# Swapping side chains in a minibinder against an Arsenicicoccus DUF559 protein

The surface this binder covered was a mixture of helix, strand and loop, with aromatic and aliphatic side chains lying among polar and charged ones. It belongs to a DUF559 domain-containing protein from Arsenicicoccus, and the sequence used may be just one domain of that protein. Every structure and binding outcome here came from computation, not experiment.

Target sequence: MLPPAHAFSNVTAARLMGMPWPTRWTPDEPVHVVTRSGQFHLERPGIVNHRGLQRRRTILLENGLTCTDDLHTWADAASSLSVDELIAAGDWILRPRSTRTVGDLASVLPRRMRGVRTARAALLEIRPGSASPMETKTRLQLVRGGLPEPELNVTVTDEGGWLGIVDLFWRRWRLVVEYDGRHHVERQKTWERDVARERAFRDAGYDCERLISRNVNGRTPDALAIVRRALVRAGWRPGVA

The starting binder, a helical protein of 71 residues: MEITLLQIALLMAIFAKQNGIDPEEVLKKFNFTDKEIKEANELFKEIQKKPKNPEELSKIFEKFISEFKKE

Predicted starting complex, target first:
Amino acid sequence: MLPPAHAFSNVTAARLMGMPWPTRWTPDEPVHVVTRSGQFHLERPGIVNHRGLQRRRTILLENGLTCTDDLHTWADAASSLSVDELIAAGDWILRPRSTRTVGDLASVLPRRMRGVRTARAALLEIRPGSASPMETKTRLQLVRGGLPEPELNVTVTDEGGWLGIVDLFWRRWRLVVEYDGRHHVERQKTWERDVARERAFRDAGYDCERLISRNVNGRTPDALAIVRRALVRAGWRPGVA
Amino acid sequence: MEITLLQIALLMAIFAKQNGIDPEEVLKKFNFTDKEIKEANELFKEIQKKPKNPEELSKIFEKFISEFKKE
């Protein structure tokens, strides 16, 4: 099979794969296409043409469309996304069940590219196991605020058996932290299950904190204060490495 | 040449549907002809009928490229 002459790229590729992006799609968004050197560009209003398909790997999606793969789409985003936005995209690539590593992300960065400093800064803070952009945002607030690195999206099991899969876990201090992005009505529908789950963890000797949007996204976010208090209560001390 | 236009039409139809917008309105705004819109809609329906492997997808696209060129 001949290699493709064109592939969707940049934000267009990100949306096709479901990679987090800071903006919502609108009909006015340009369609990004990357072409092989020497191939005819599609000259049409609303299309942004890029060169260099020969330096990128591509994937064929189930819908029959071809786009740059996850790693190259991430690298291309470095010129237009902030460090935090690029961390969220990178964490998505390394989401639960992914076989990708931070090293894979690093391997596709050219020595010289627009945004390479942003990409390299993001690499320092991208972590495997985050299941959503809000889990990433929560972790960044906590770790940048001086708290130790949690384990992400891990199964917790003890002498009494399996307890569950948790968003953020500080094993040494037996602290579970979860981000609940559900609407108020949705939380009411699962209230009994949520209470029972938290009780099961507490009965097994774990502290539990549930964070909601205002704790992370609010004008005065307090997620750090909440989790810091829980860690200190569990015996963690600031400044002790 | 025409395969890229058909793919763009398909992409825009997918994004429109995901966002609750009528695909025909989006494609007309992007200056696709009624024939191009018809072909994109038929391709969209064909792709959604069952899971496809790469060979099946290639054959489906080759069929629609042929129809797209029959102007």

On the target, the site included helical Thr12, Arg15 and Leu16, strand residues Val31, Ile47 and Leu65, and loops bearing His6, Phe8, Trp25, Pro27, Arg44 and Asn63. Each design below swapped binder residues in the best design so far, initially the starting sequence, and was compared with it.

## Phe32 to Tyr

With Phe32 to Tyr, the binder was predicted to hold the target much as before. Either ring at this loop position lay against target Arg44, and the added hydroxyl found no partner on the target. The swap was not kept.

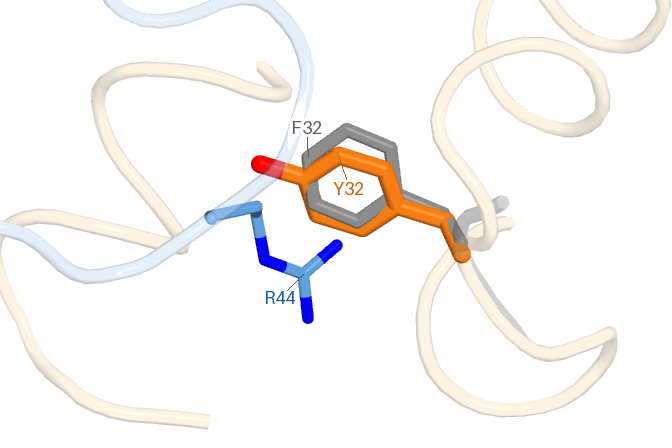
Phe32 to Tyr beside target Arg44, with the old side chain in gray, the new one in orange and target residues in blue. The close-ups each come from a single predicted structure, whose polar contacts are dashed; the text follows the consensus of the predictions, so the two can differ.

## Leu5 to Tyr and Ile47 to Leu

When Leu5 to Tyr and Ile47 to Leu were introduced, predicted binding held steady. In helix 1, Leu5 had only grazed target Arg44, whereas tyrosine rested on Leu42 and Arg44 and hydrogen-bonded to the Glu43 backbone. Binder Glu36 also gained a salt bridge to target Arg44, but Leu47 in helix 3 nearly lost the isoleucine's contact with target Asn63. Gains and losses may have cancelled, and neither swap was kept.

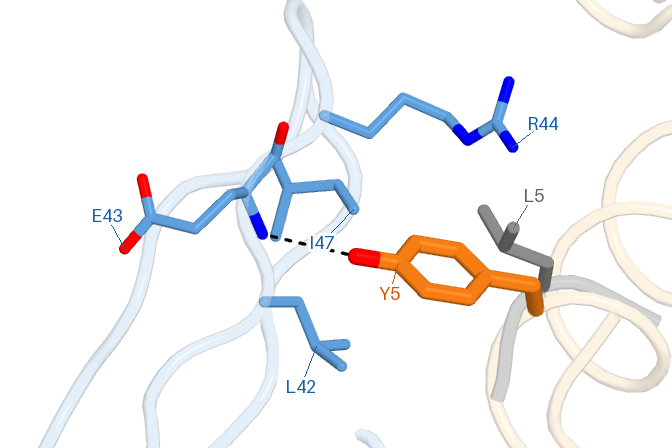
Leu5 to Tyr with target Leu42, Glu43, Arg44 and Ile47.

## Phe15 to Tyr

In silico, Phe15 to Tyr lowered affinity and was dropped. The helix 1 phenylalanine had nestled against target Thr12, Arg15, Leu16 and Trp25. Tyrosine hydrogen-bonded to the Thr12 backbone but left Leu16, and binder Val26 came away from target Pro27. The new bond apparently did not repay the lost nonpolar packing.

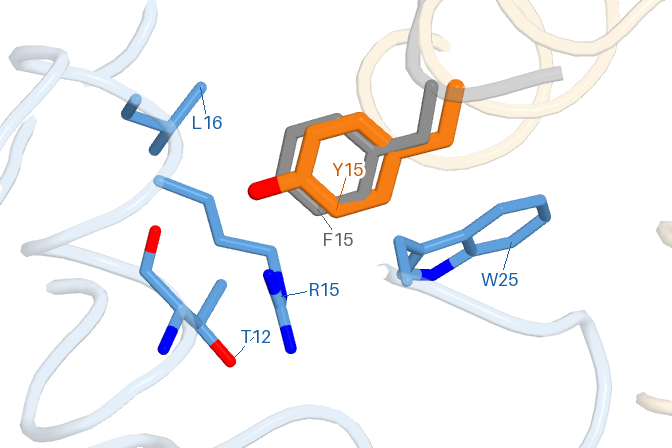
Phe15 to Tyr among target Thr12, Arg15, Leu16 and Trp25.

## Phe30 to Tyr and Gln48 to Ala

Phe30 to Tyr with Gln48 to Ala was predicted to be affinity-neutral. In helix 2, Phe30 had lain against target Arg44, Gly46 and Ile47. Tyrosine kept the backbone hydrogen bond to Arg44, settled on Pro45 and Gly46, and added a bond to the Pro27 backbone, seemingly an even trade. Binder position 48 made no lasting target contact in either form. Both swaps were set aside.

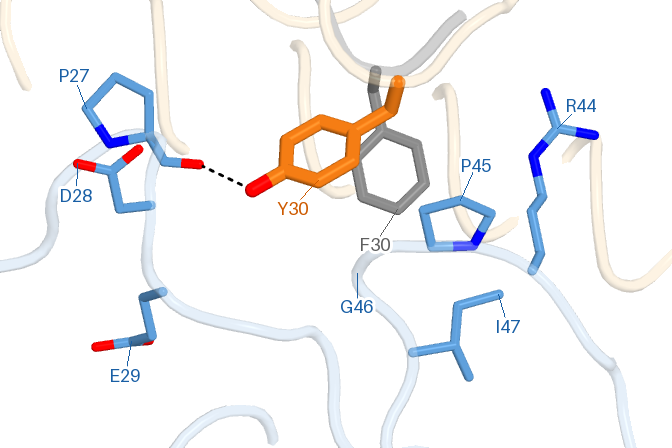
Phe30 to Tyr near target Pro27 and the stretch from Arg44 to Ile47.

## Ile8 to Trp and Leu11 to Tyr

With Ile8 to Trp and Leu11 to Tyr in place, predicted binding fell, and both were discarded. In helix 1, Ile8 had touched target Phe8 and Ile47, while Leu11 sat among target Phe8, Thr12, Leu16, Val31 and Leu65. The tryptophan reached target Val31 and Leu42 and the tyrosine hydrogen-bonded to Trp25, but both lost Phe8, and the tyrosine also lost Leu65. The rings may have been too bulky for this nonpolar patch, though either swap could have been responsible.

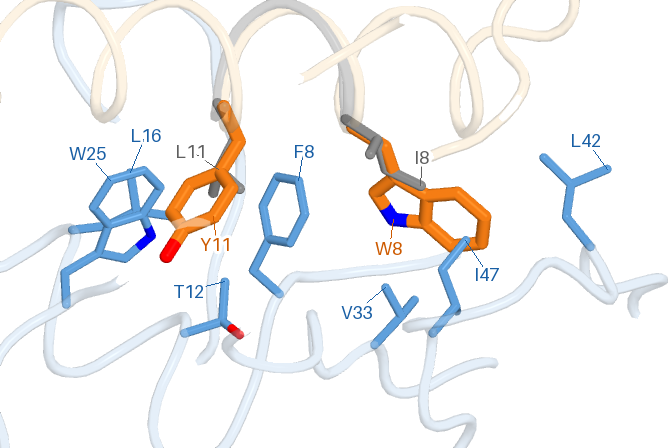
Ile8 to Trp and Leu11 to Tyr near target Phe8, Thr12, Leu16, Trp25 and Ile47.

## Leu11 to Ile and Phe32 to Leu

Carrying Leu11 to Ile and Phe32 to Leu, the binder was expected to grip less tightly. Isoleucine kept most of the leucine's neighbours but missed target Val31, and Leu32 gave up the ring's contact with target Arg44. Binder Ile14 and Ile47 also parted from target Asn63. Altered branching at position 11 or the missing ring at 32 could have been the cause, and neither swap went forward.

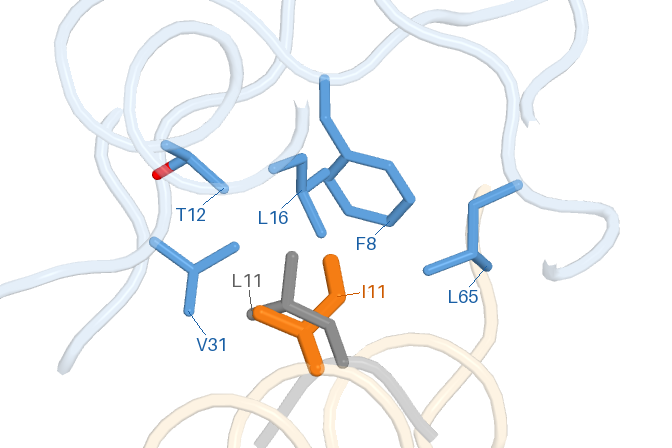
Leu11 to Ile among target Phe8, Thr12, Leu16, Val31 and Leu65.

## Ala16 to Tyr and Phe32 to Tyr

When Ala16 to Tyr and Phe32 to Tyr were introduced, predicted binding declined sharply, and the pair was rejected. Ala16 in helix 1 had just brushed target Trp25, and the new design could not be placed reliably on the target. Since Phe32 to Tyr alone had been neutral, suspicion fell on position 16, where a large ring might not fit.

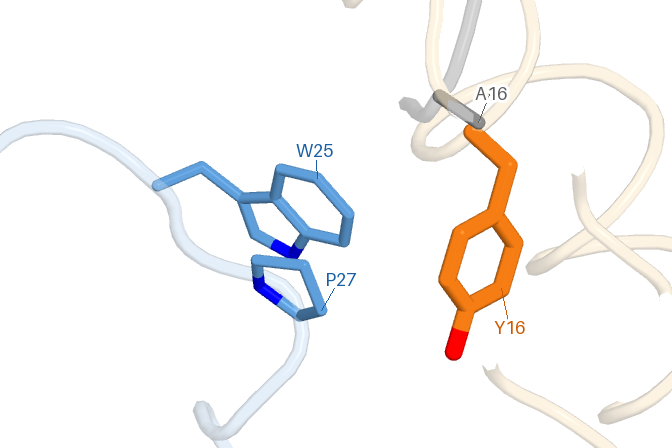
Ala16 to Tyr near target Trp25 and Pro27.

## Phe15 to Ile and Phe30 to Tyr

In silico, Phe15 to Ile with Phe30 to Tyr reduced affinity, so neither was kept. Ile15 still touched target Arg15 and Trp25 but no longer reached Thr12 or Leu16. Tyr30 left target Gly46 and Ile47 for Pro27, hydrogen-bonding to the backbone there and at Asp28. Tyr30 had been tolerated in another pairing, making position 15 the likelier cause. Both replacements for Phe15 had lost target Leu16.

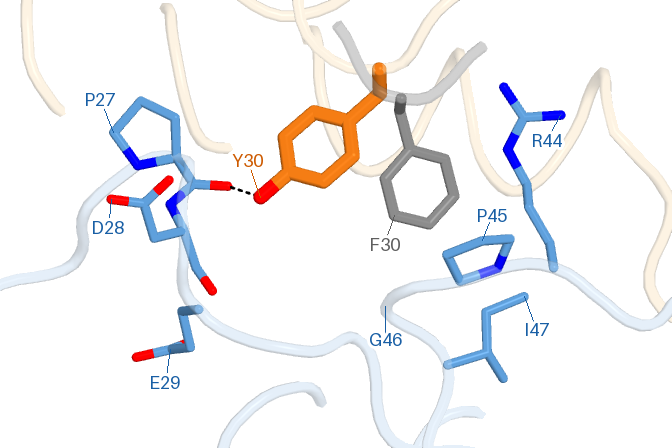
Phe30 to Tyr near target Pro27, Asp28, Arg44, Gly46 and Ile47.

## Glu2 to Thr and Lys69 to Asn

The prediction for Glu2 to Thr with Lys69 to Asn was affinity-enhancing, and this became the best design so far. Neither position, in the opening loop or in helix 4, held a steady target contact before or after. Binder Gln7 gained a hydrogen bond to target His6, but that bond had also appeared in poorer designs. The contacts did not explain the gain, and neither swap could be credited alone.

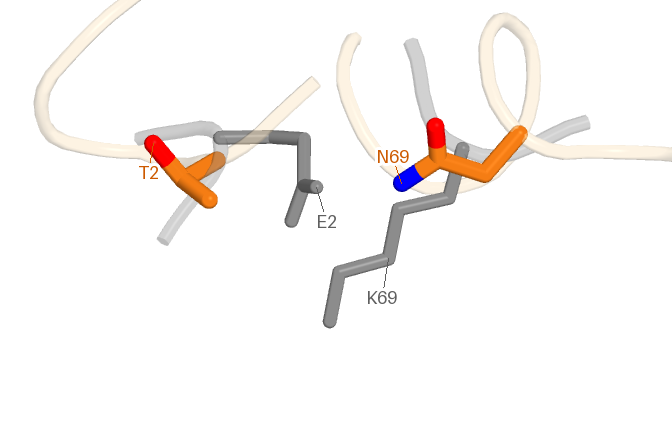
Glu2 to Thr and Lys69 to Asn, with no target residue close enough to be drawn.

## Phe30 to Ile and Pro54 to Tyr

With Phe30 to Ile and Pro54 to Tyr in place, predicted binding fell steeply, and both were dropped. Phe30 had covered target Pro45 and Gly46 and bonded through its backbone to Arg44, whereas isoleucine merely skimmed Arg44. In helix 4, Tyr54 lost the proline's contact with target Leu60 and found no replacement. Two separate parts of the interface had loosened, and either might account for the fall.

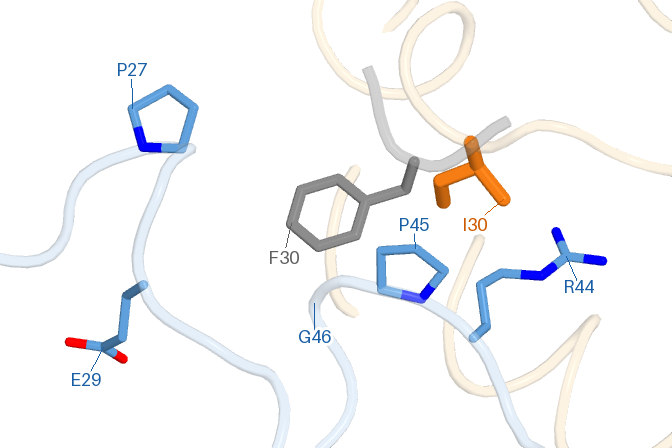
Phe30 to Ile near target Pro27, Arg44, Pro45 and Gly46.

## Lys29 to Val

With Lys29 to Val, the binder was predicted to hold the target far less well, and the swap was rejected. The helix 2 lysine had formed a salt bridge with target Asp28, and the valine design yielded no trustworthy binding position. Losing the charge may have mattered, as may valine's poor fit in helices, since it branches close to the backbone.

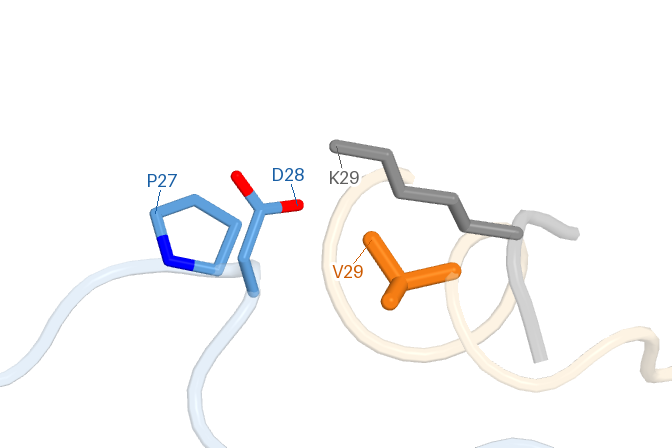
Lys29 to Val, laid onto the earlier design's pose, near target Pro27 and Asp28.

## Ala16 to Val

When Ala16 to Val was introduced, computed binding declined sharply, and alanine was retained. Valine pressed against target Trp25, which alanine had hardly touched, while target Asn63 exchanged binder Ile47 for Leu57 as a partner. These contacts did not explain so large a loss. Taken with the tyrosine design, it suggested that position 16 had little room for extra bulk.

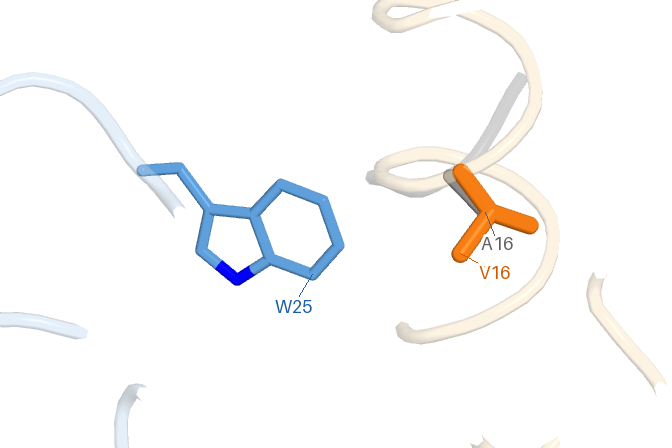
Ala16 to Val beside target Trp25.

## Leu10 to Tyr

In silico, Leu10 to Tyr raised affinity, and it joined Thr2 and Asn69 in the best design so far. The helix 1 leucine had touched target Leu65, and tyrosine spanned both Leu65 and Asn63. A ring with a polar tip plausibly suits this border between nonpolar and polar surface. Binder Pro54 also gained target Leu61 and Glu62, and Ile8 gained Val31, although binder Phe30 and Phe32 lost their hold on target Arg44.

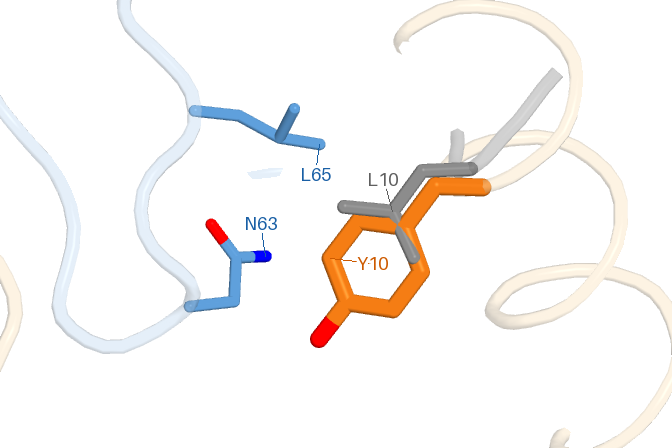
Leu10 to Tyr beside target Asn63 and Leu65.

## Gln7 to Arg and Asn31 to Gly

Gln7 to Arg with Asn31 to Gly came out as affinity-neutral in the prediction. In helix 1, arginine replaced the glutamine's hydrogen bond to target His6 with simple packing and stayed against Phe8 and Leu65. In the binder loop, Gly31 lost the backbone hydrogen bond to target Arg44. Neither bond seemed essential, and the pair was not kept.

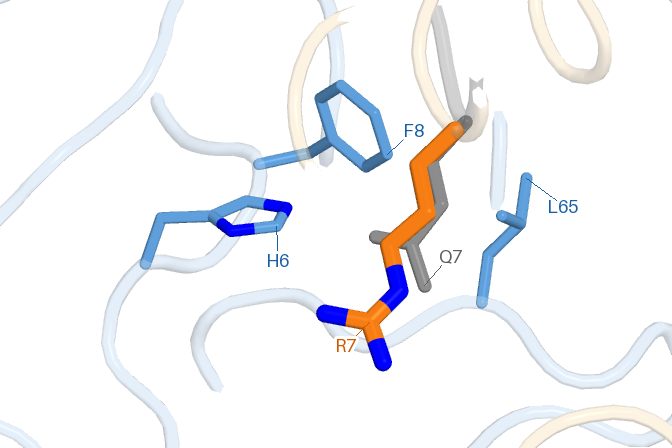
Gln7 to Arg with target His6, Phe8 and Leu65.

## Gln7 to Arg

With only Gln7 to Arg in place, predicted binding stayed level, so glutamine remained. Arginine again lay along target His6, Phe8 and Leu65 without the hydrogen bond. Both side chains have a nonpolar stem, which may have been the useful feature here.

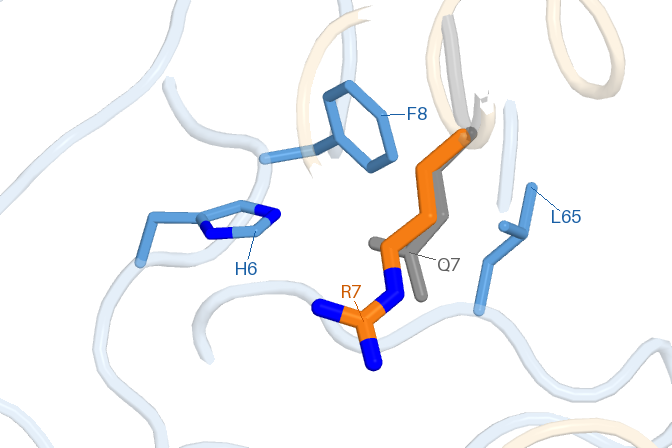
Gln7 to Arg beside target His6, Phe8 and Leu65.

## Ile14 to Arg

With Ile14 to Arg, the binder was expected to bind less avidly, and the swap was discarded. The helix 1 isoleucine had rested on target Asn63, while arginine only grazed Asn63 and Leu16. Binder Tyr10 also lost target Asn63, and Leu11 lost Thr12. A long, charged side chain appeared to unsettle the neighbouring packing.

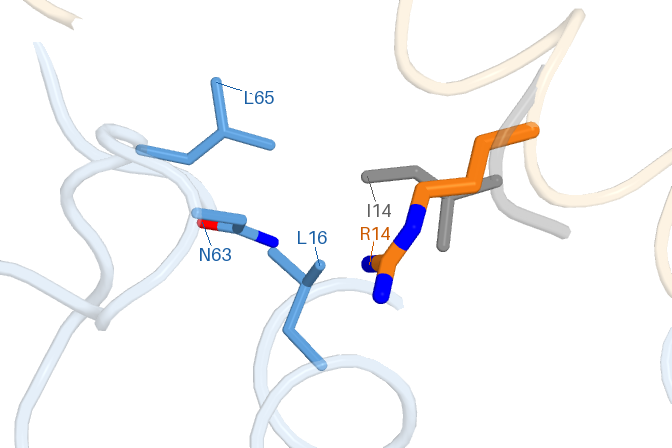
Ile14 to Arg near target Leu16, Asn63 and Leu65.

## Asn31 to Gly

When Asn31 to Gly was introduced alone, predicted binding held steady, and it was not adopted. This time the backbone hydrogen bond to target Arg44 survived. A backbone bond needs no particular side chain, which probably explained the tolerance.

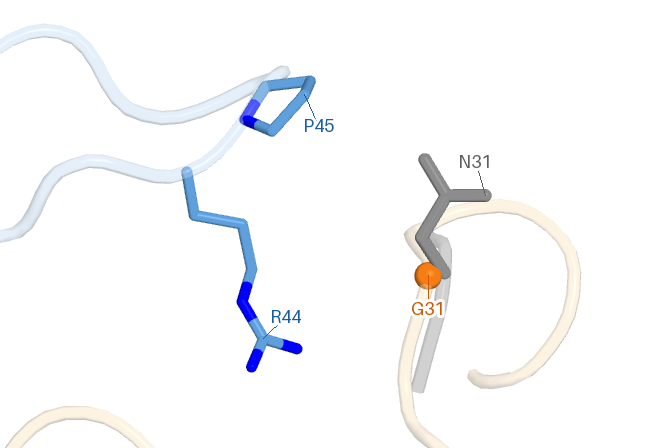
Asn31 to Gly near target Arg44 and Pro45.

## Phe61 to Met

In silico, Phe61 to Met left affinity about the same and was not kept. In helix 4, methionine covered target Gly64 and Leu65 just as the ring had, and binder Tyr10 gained a hydrogen bond to the target Asn63 backbone. A sizeable nonpolar side chain seemed sufficient, aromatic or not.

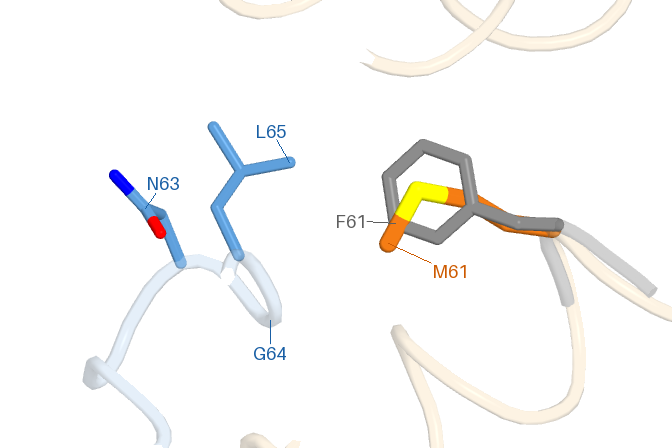
Phe61 to Met near target Asn63, Gly64 and Leu65.

## The final design

The best design overall carried Glu2 to Thr, Leu10 to Tyr and Lys69 to Asn. It was predicted to bind better than the starting design, with a confidently modelled interface.

Final sequence: MTITLLQIAYLMAIFAKQNGIDPEEVLKKFNFTDKEIKEANELFKEIQKKPKNPEELSKIFEKFISEFNKE

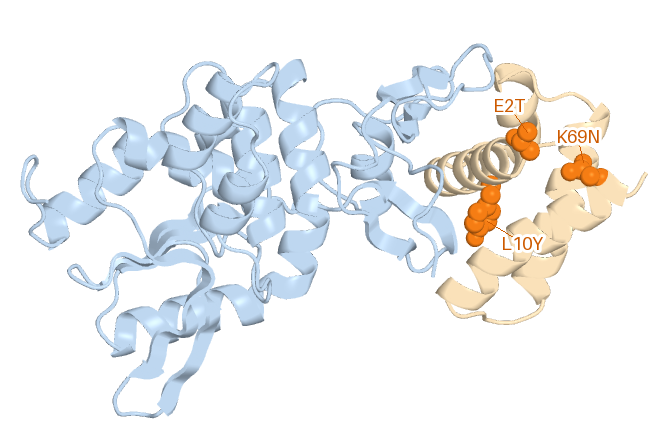
The whole final complex, with the target in pale blue, the binder in pale orange and side chains that differ from the start as orange spheres.

## What this target wants

The predictions favored a nonpolar face on binder helix 1, with Ile8, Leu11 and Phe15 covering target Phe8, Leu16, Trp25, Val31 and Leu65. Beside them, they favored tyrosine at position 10, bridging target Asn63 and Leu65, a compact nonpolar residue at 14 and alanine at 16. They also supported keeping Lys29, although its salt bridge was absent from the final model. More tentatively, they favored an aromatic ring at binder position 30, proline at 54 against target Leu60, and the Thr2 and Asn69 pair.

Binder positions 7, 31, 32 and 61 tolerated arginine, glycine, tyrosine and methionine, respectively, with no predicted gain. The swaps to avoid were extra bulk at 16, valine at 29, arginine at 14, tyrosine or isoleucine at 15, and large rings at 8 and 11 together. In these models, a new hydrogen bond did not make up for lost packing on the target's nonpolar patch.